# A nanobody interface on a Bacteroidales GRAM domain-containing protein

## The starting design and its footprint

The starting design was a nanobody (VHH) modelled with its CDR3 loop along a strand of the target and its CDR1 and CDR2 loops beside it, mostly against a neighbouring helix. The target was a GRAM domain-containing protein from a Bacteroidales bacterium, and the sequence used may represent one domain of it. All structures and binding outcomes described here came from computation, and none was measured.

Target sequence: MKIEMNPNEMVIKANDSSQVLNGSSIKGKLILTNQRLYFKASDNGKRHNDVEIMPDDIKEVMLFNNRILFSTGLNIVTDDGIENKFLVKNRNDWSEMIVRMC

Starting nanobody: QVQLQESGGGLVQAGGSLRLSCAAAGRTDSIYFIGWFRQAPGKEREFVGTMAWSSSFTYYADSVKGRFIISRDNAKNTVYLQMNSLKPEDTAVYYCAASLTYTKREEEYAYWGQGTQVTVSS

Structure prediction before any mutation:
Amino acid sequence: MKIEMNPNEMVIKANDSSQVLNGSSIKGKLILTNQRLYFKASDNGKRHNDVEIMPDDIKEVMLFNNRILFSTGLNIVTDDGIENKFLVKNRNDWSEMIVRMC
Amino acid sequence: QVQLQESGGGLVQAGGSLRLSCAAAGRTDSIYFIGWFRQAPGKEREFVGTMAWSSSFTYYADSVKGRFIISRDNAKNTVYLQMNSLKPEDTAVYYCAASLTYTKREEEYAYWGQGTQVTVSS
């Protein structure tokens, strides 16, 4: 499933990903555009599992390790203190590209 | 714990060049970014540019893009700011800072050097 694009929005990077929640995970795609960071959940068409993060709201990107896919953890911390945790390959490249957008 | 020390500041004529150094010591394996910031008299400190500690990634403020180049010597744990085509408005105290996260936010840089003065005369 693709996301609905805003005017003049272009995809910069997209990879298979999972969002990590308390005791569970949701499969999907992590998508960076020239306008936003978007997690498109791939299960059952429930759009409320999608996550949209605006670059201006990002305080920092932190790395974490998980037990199954070691070295794939990427934590997007927003100014309100909310943590958005994802598992993605090449997480250092993701982190650098996200910071460039901020 | 990370310790940072800037050097290389001084007085230079407009159009000239200077190279600043930022030597890092301590737990340097925990550094993600080394950033350069500057503060002119009476102004807020502003971002100049950053370099990733473990890659060739760099990012610069628009005001210095094309004139300033950040590089790194891994053997010396040192990051450099090469400042070319200097203008009087580049006059400031220059700071290097280390972040233990991926960020452009000044407040998230945990470790700071003492600063080095750069003065560009017209």
């Amino acid at each position: 499933m693709k996301i609905e694009m805003n005017p003049n929005e272009m995809v910069i990077k997209a990879n298979d990903s999972s969002q990590v929640l308390n005791g569970s995970s949701i499969k999907g795609k992590l998508i960076l555009t020239n306008q936003r960071l978007y997690f498109k959940a791939s299960d059952n068409g429930k759009r409320h599992n999608d996550v949209e993060i605006m670059p201006d709201d990002i305080k920092e990107v932190m790395l974490f390790n998980n037990r199954i896919l070691f070295s794939t953890g990427l934590n997007i911390v927003t100014d309100d203190g909310i943590e958005n945790k994802f598992l993605v390959k090449n997480r250092n490249d993701w982190s650098e590209m996200i910071v460039r957008m901020c | 714990q990370v310790q940072l020390q800037e050097s290389g500041g001084g007085l230079v004529q407009a159009g000239g060049s200077l190279r600043l150094s930022c030597a890092a010591a301590g737990r340097t394996d925990s550094i993600y970014f080394i950033g350069w910031f500057r503060q002119a008299p009476g102004k807020e400190r502003e971002f100049v540019g950053t370099m990733a500690w473990s890659s060739s990634f760099t990012y610069y403020a628009d005001s210095v893009k094309g004139r300033f180049i950040i590089s790194r010597d891994n053997a010396k744990n040192t990051v450099y700011l090469q400042m070319n085509s200097l203008k009087p408005e580049d006059t400031a105290v220059y700071y290097c800072a280390a972040s233990l996260t991926y960020t452009k936010r000044e407040e998230e840089y945990a470790y700071w050097g003492q600063g080095t003065q750069v003065t560009v005369s017209s």

Residues are numbered sequentially along each chain, not by an antibody scheme. The site comprised the target's strand from Lys59 to Leu63, a helix bearing Asn92, Ser95, Glu96, Val99 and Arg100, the terminal Cys102, and a patch formed by Asp56, Ile58 and Asp79. Binder residues 101 to 105 ran across this site, with Tyr102 hydrogen bonded backbone to backbone with the target's Val61 and Thr103 bonded to the backbone of its Lys59. In CDR2, Ser55 hydrogen bonded to the target's Glu96.

Each trial mutated the nanobody and was compared with the current lead, the best design up to that point.

## CDR3 and its neighbours in CDR2

The first trial, Lys104Leu/Arg105Lys in CDR3, was predicted to impair binding severely. Lys104 had hydrogen bonded to the backbone of the target's Val99, Arg100 and Cys102. Arg105 had bonded to the backbone of the target's Asp56 and Ile58, packed against Lys59 and formed a salt bridge with Asp79. A leucine side chain cannot donate hydrogen bonds, and lysine offers fewer than arginine. The variant could not be placed reliably, and the loss could not be assigned to either mutation.

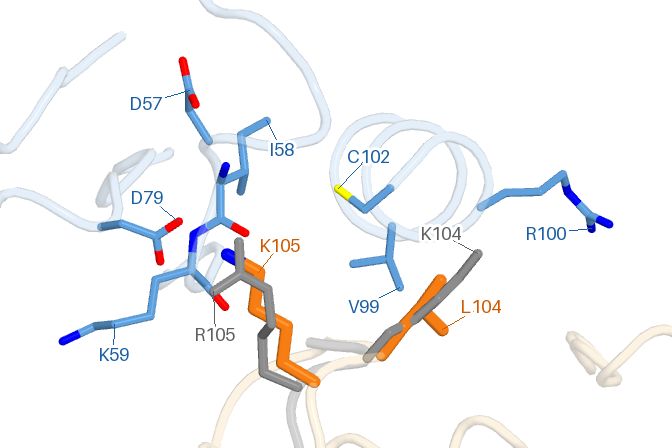
Lys104Leu/Arg105Lys laid onto the earlier pose, with old side chains in gray, new ones in orange and target residues, including Ile58, Asp79, Val99 and Cys102, in blue. In every panel, a dashed line is a polar contact in that particular model; only those that persist from model to model count as bonds in the text.

Arg105Met alone made the nanobody far less likely to bind, by the model, and no dependable pose emerged. Methionine keeps a long, flexible chain but has neither a charge for the target's Asp79 nor donors for its backbone. This suggested that the polar tip of arginine mattered here.

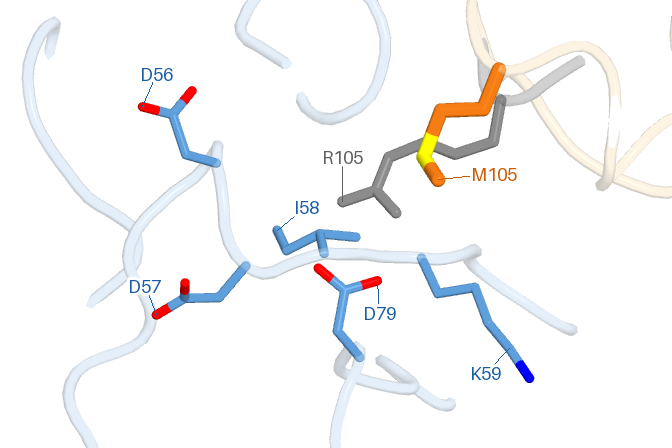
Arg105Met laid onto the earlier pose, near the target's Asp56, Ile58, Lys59 and Asp79.

Thr58Gln/Thr101Leu was predicted to be very harmful. Thr58 in CDR2 had only grazed the target's Arg100, whereas Thr101 in CDR3 had hydrogen bonded to Glu60 and packed against Glu60 and Met62. Losing that hydroxyl was a plausible cause, but with paired mutations and an uncertain pose it remained a conjecture.

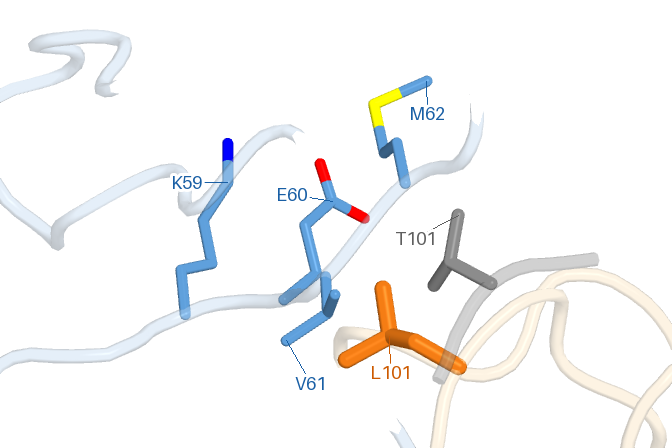
Thr101Leu laid onto the earlier pose, beside the target's Glu60 and Met62.

With Phe57Tyr/Lys104Leu, the model again found binding much less likely. Phe57 in CDR2 had rested on the target's Glu96 and Arg100. Tyrosine added a hydroxyl to that ring while leucine removed the amine at position 104, and no convincing complex was found that might separate their effects. The starting design remained the current lead.

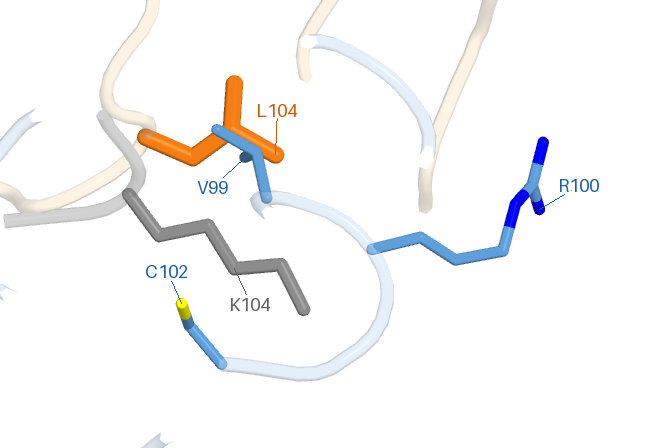
Lys104Leu laid onto the earlier pose, near the target's Val99, Arg100 and Cys102.

## CDR1 and the adjoining contacts

Tyr32Leu in CDR1 was predicted to improve binding greatly, and it became the current lead. Both side chains packed against the target's Leu63, while the binder's Tyr102 gained packing against Asn92. A smaller aliphatic residue may have fitted this hydrophobic spot better and let CDR3 settle, although so modest a change in contacts did not fully explain the size of the gain.

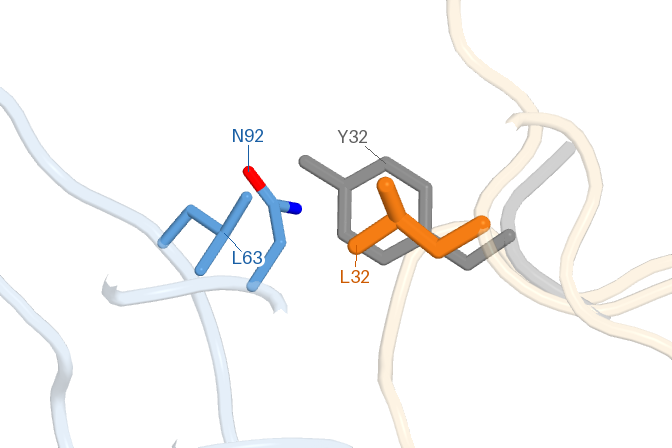
Tyr32Leu with the target's Leu63 and Asn92.

Phe57Trp/Thr101Asn left the design far less likely to bind, by the model, and was not retained. It enlarged the ring facing the target's helix and replaced the β-branched threonine that had contacted Glu60 and Met62. Crowding or altered hydrogen-bond geometry could have been responsible, but the pose was too uncertain to tell.

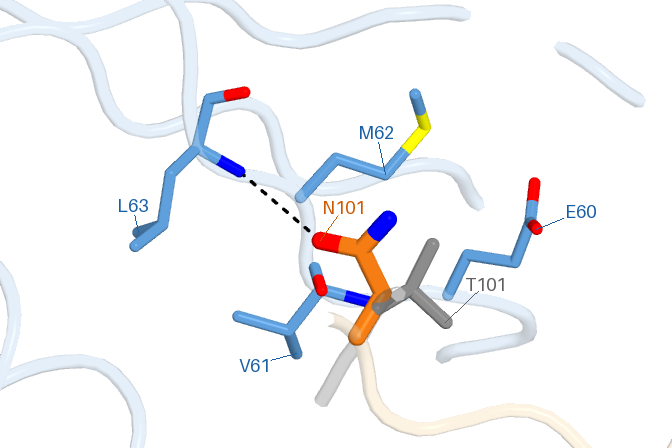
Thr101Asn with the target's Glu60, Val61, Met62 and Leu63.

A severe impairment of binding was predicted for Phe33Ile/Thr58Ala, which was also discarded. Phe33 in CDR1 had packed against the target's Val99, and Thr58 had lain at the margin of the site. Isoleucine preserved hydrophobicity but changed the shape, while alanine removed a hydroxyl. No reliable pose was obtained, and the old contacts offered little explanation.

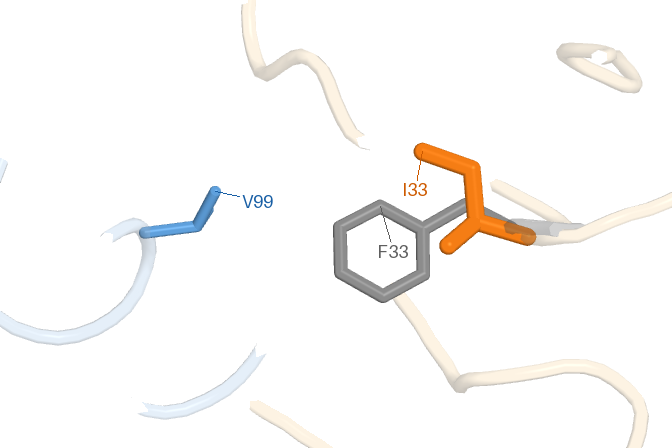
Phe33Ile laid onto the earlier pose, beside the target's Val99.

Phe33Met was predicted to be helpful and joined Leu32 in the current lead. Methionine made no consistent contact with the target. Instead, the binder's Phe57 took up packing against Val99, and Thr58 gained a backbone hydrogen bond with the target's Arg100. The benefit therefore seemed indirect, with a flexible side chain perhaps allowing CDR2 to approach the helix.

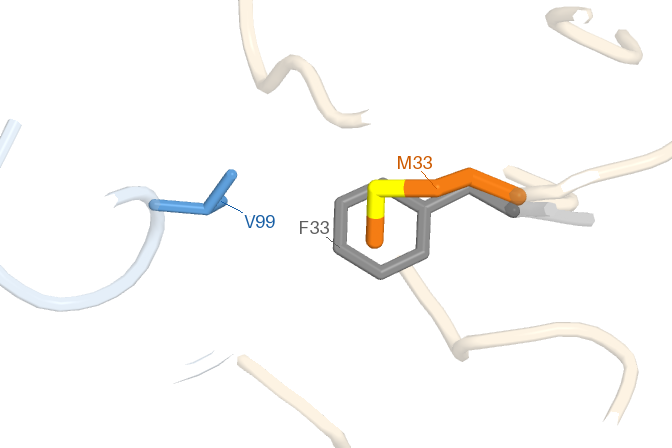
Phe33Met with the target's Val99.

## The Asp79 patch and the helix face

Tested by itself, Arg105Lys was predicted to impair binding. Lysine kept the salt bridge with the target's Asp79, the packing against Lys59 and the bond to the Ile58 backbone, but lost the bond to Asp56. Taken with the methionine result, this suggested that positive charge did part of the job and that the broad guanidinium group was needed to reach both backbone sites.

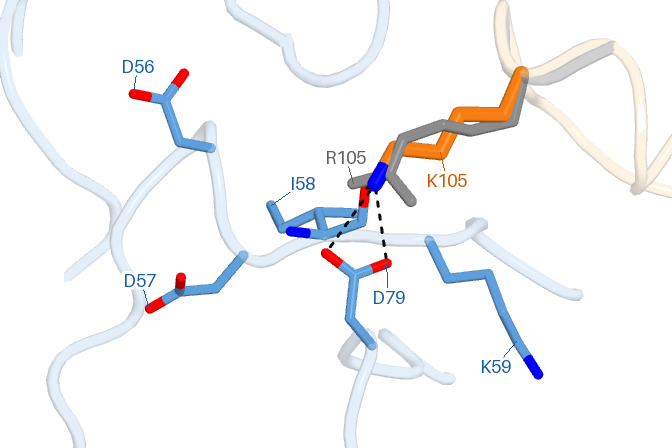
Arg105Lys with the target's Asp56, Ile58, Lys59 and Asp79.

The single mutation Phe57Tyr made binding less likely, by the model. The ring still lay against the target's Glu96 and Arg100 but left Val99. The binder's Ser54 and Tyr59 gained hydrogen bonds to Glu96, and Tyr59 packed against Arg100. However, Thr58 lost its bond to Arg100 and Lys104 its packing against Cys102. The new polar contacts apparently did not compensate for the rearrangement.

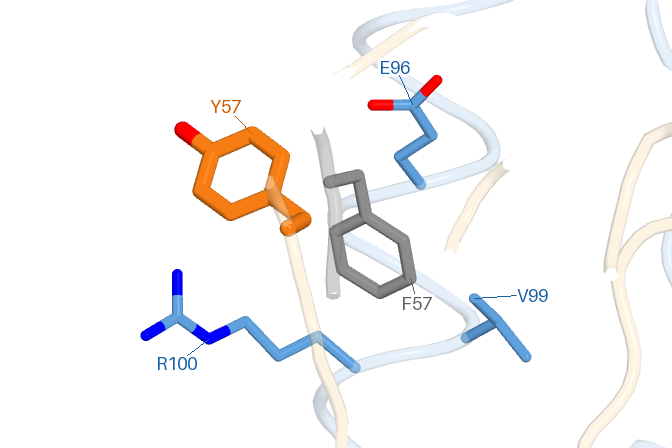
Phe57Tyr with the target's Glu96, Val99 and Arg100.

Phe57Val was predicted to be harmless but brought no gain, so phenylalanine stayed. Valine only brushed the target's Glu96 and Arg100, and Lys104 again lost packing against Cys102. The binder's Tyr59, however, now packed against Val99 and Arg100 and bonded to the Glu96 backbone. A neighbour covering Val99 may explain why this mutation was tolerated where tyrosine was not.

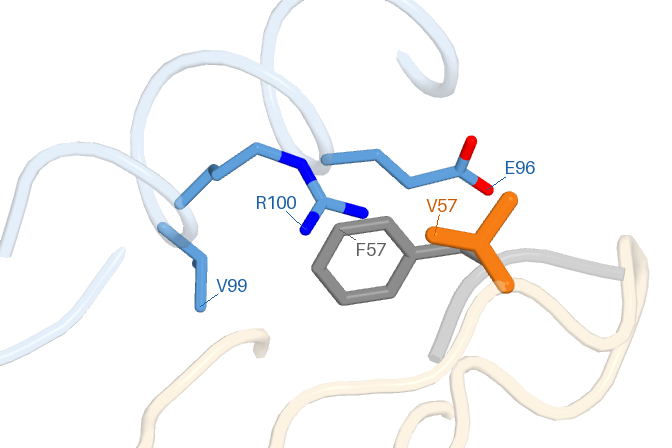
Phe57Val with the target's Glu96, Val99 and Arg100.

For Phe57Leu/Lys104Arg, the prediction was impaired binding. Leucine kept just a slight contact with the target's Glu96, and no neighbour gained packing on Val99, although Ser54 bonded to Glu96. Arg104 bonded to the backbone of the target's Arg100 and Cys102, where lysine in the current lead reached Val99 and Cys102. It still lay against Val99 but no longer packed on Cys102. Either mutation could have contributed.

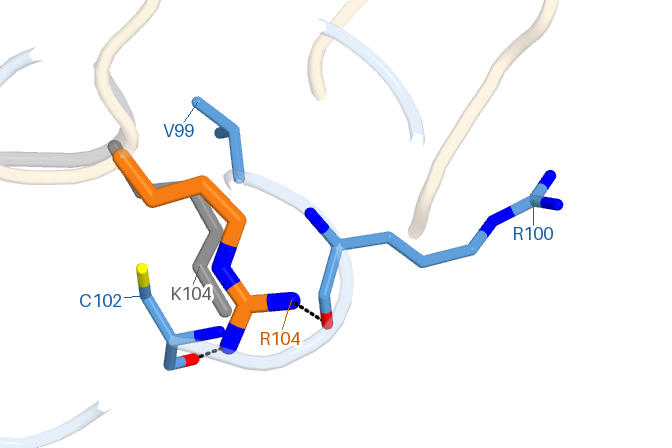
Lys104Arg with the target's Val99, Arg100 and Cys102.

## The strand edge and its surroundings

Tyr102Glu in CDR3 was predicted to be highly harmful. Besides pairing with the backbone of the target's Val61, tyrosine had packed against Leu63, Ser95 and Glu96 and hydrogen bonded to Asn92. Glutamate would put a negative charge in this partly hydrophobic space, close to Glu96, which may be why the model found no credible pose.

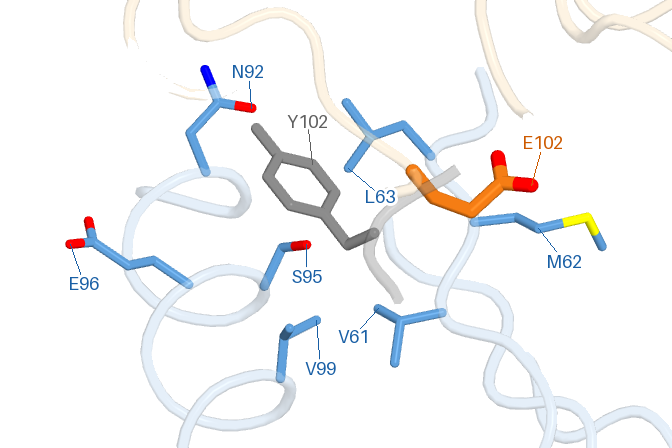
Tyr102Glu with the target's Val61, Leu63, Asn92, Ser95 and Glu96.

Tyr59Val/Glu108Arg made the nanobody more likely to bind, by the model, and both mutations entered the current lead. Tyr59 in CDR2 had scarcely reached the target's Arg100, and valine made no lasting contact. In CDR3, Glu108 had sat close to the like-charged Glu60 of the target. Arginine kept the packing against Lys59 and Glu60 and formed a salt bridge with Glu60. Hydrogen bonds from Thr58 to Arg100 and from Lys104 to Val99 were lost. Turning repulsion into attraction was the likeliest source of the gain, though neither mutation was tested alone.

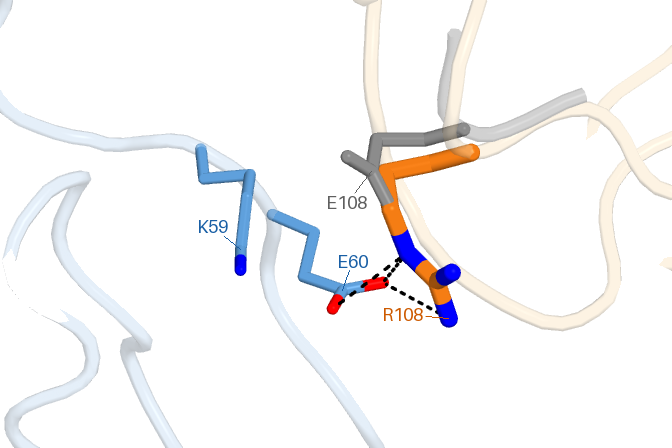
Glu108Arg with the target's Lys59 and Glu60.

In this new background, Phe57Tyr was once more predicted to be harmful. Tyrosine gained a hydrogen bond to the target's Arg100, and the binder's Val59 packed against the same residue, but the ring again left Val99. The repetition supported the inference that covering Val99 was worth more than an added polar contact.

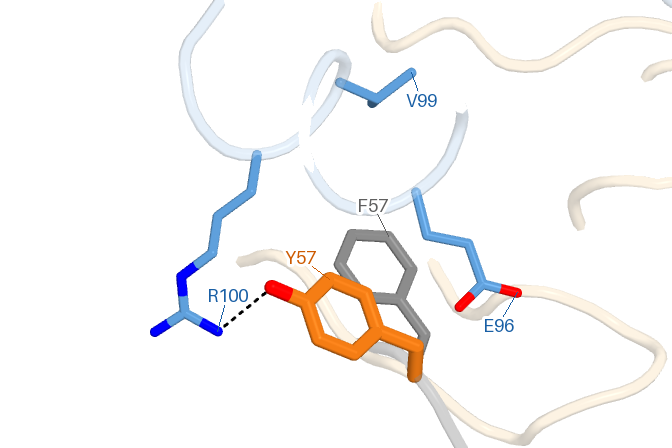
Phe57Tyr with the target's Glu96, Val99 and Arg100.

Ala52Gly/Tyr102Leu was predicted to impair binding substantially. Ala52 in CDR2 had packed against the target's Glu96, a contact that glycine lost. Leu102 preserved the backbone pairing with Val61 and the packing against Val61, Leu63 and Ser95, but gave up Glu96 and the hydrogen bond to Asn92. New packing of the binder's Val59 against Arg100 did not offset this. Strand pairing thus appeared insufficient once the grip on the helix had loosened, although the share of each mutation was unknown.

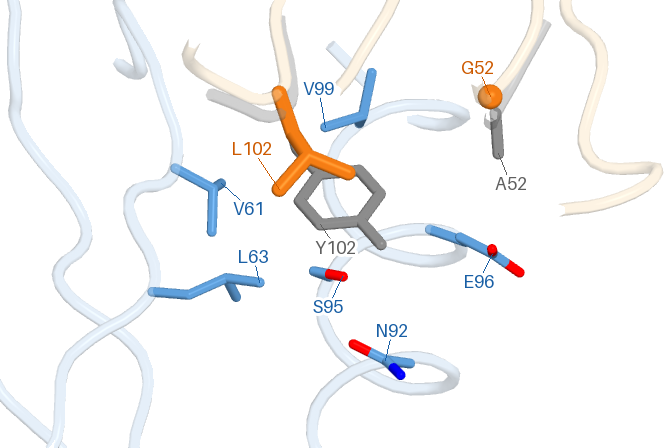
Ala52Gly/Tyr102Leu with the target's Val61, Leu63, Asn92, Ser95 and Glu96.

By the model, Thr101Glu/Tyr102Lys was far less likely to bind, and it yielded no trustworthy pose. Glutamate replaced a hydrogen-bond donor to the target's Glu60 with a like charge, and lysine put a charged chain where the ring had lain against Val61 and Leu63. Either change could have disrupted the centre of the interface.

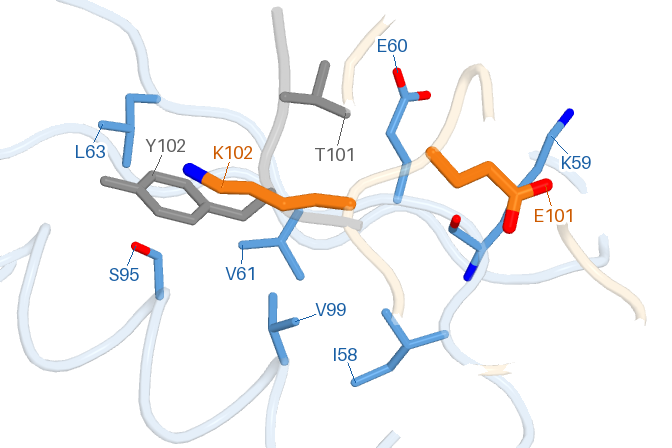
Thr101Glu/Tyr102Lys with the target's Glu60, Val61, Leu63 and Ser95.

Lys104Ile left predicted binding essentially unchanged and was not adopted. Isoleucine still packed against the target's Cys102, but lost the hydrogen bond to its backbone and the packing against Val99. The amine was therefore apparently dispensable in this background, which cautioned against blaming the earlier Lys104Leu pairs simply on its removal.

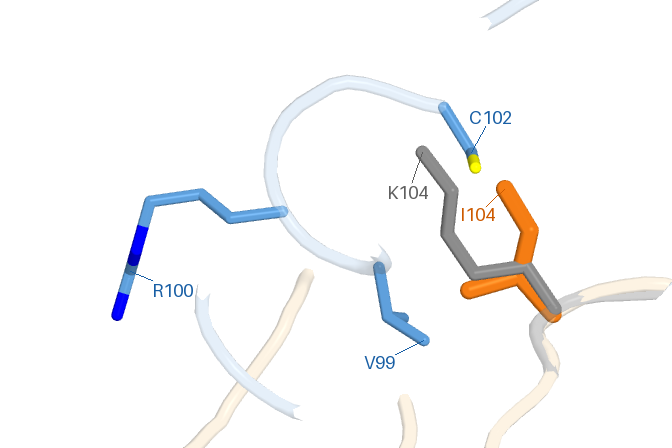
Lys104Ile with the target's Val99, Arg100 and Cys102.

## What the target wants from a binder

The best design carried Tyr32Leu/Phe33Met/Tyr59Val/Glu108Arg. By the model, it was far more likely to bind than the starting nanobody, and its interface was predicted with confidence.

Final nanobody: QVQLQESGGGLVQAGGSLRLSCAAAGRTDSILMIGWFRQAPGKEREFVGTMAWSSSFTVYADSVKGRFIISRDNAKNTVYLQMNSLKPEDTAVYYCAASLTYTKREERYAYWGQGTQVTVSS

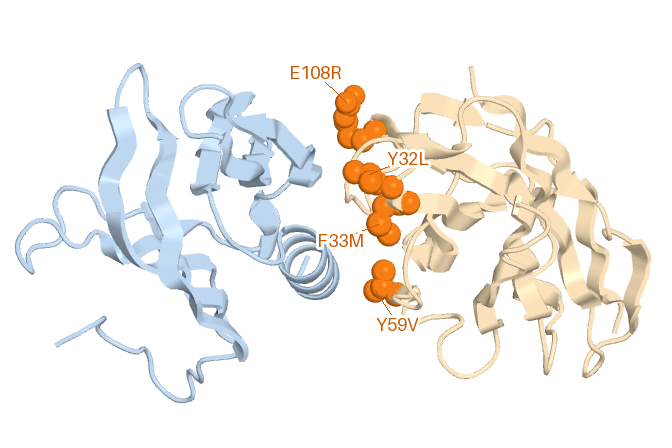
The whole final complex, with the target in pale blue, the binder in pale orange and side chains that differ from the start as orange spheres.

The predictions favoured a CDR3 that followed the target's strand, with Thr101 bonding to Glu60, Thr103 to the Lys59 backbone, and Tyr102 pairing with Val61 while reaching across to the helix. They favoured arginine at binder position 105, for Asp79 and the nearby backbone, and probably a positive charge at 108, opposite Glu60. Position 104 was more permissive, accepting isoleucine as well as lysine in the final background.

Around this core, the predictions favoured leucine at binder position 32 against the target's Leu63, flexible methionine at 33, and hydrophobic cover for Val99, supplied by Phe57 or, when 57 was valine, by Tyr59. Ala52 and Ser55 completed the contact with the target's Glu96. They disfavoured tyrosine at 57, lysine or methionine at 105, and glutamate at 102. Every other variant that replaced Thr101 or Tyr102 was also predicted to be very harmful, although each carried a second mutation, so both residues appeared safest left in place.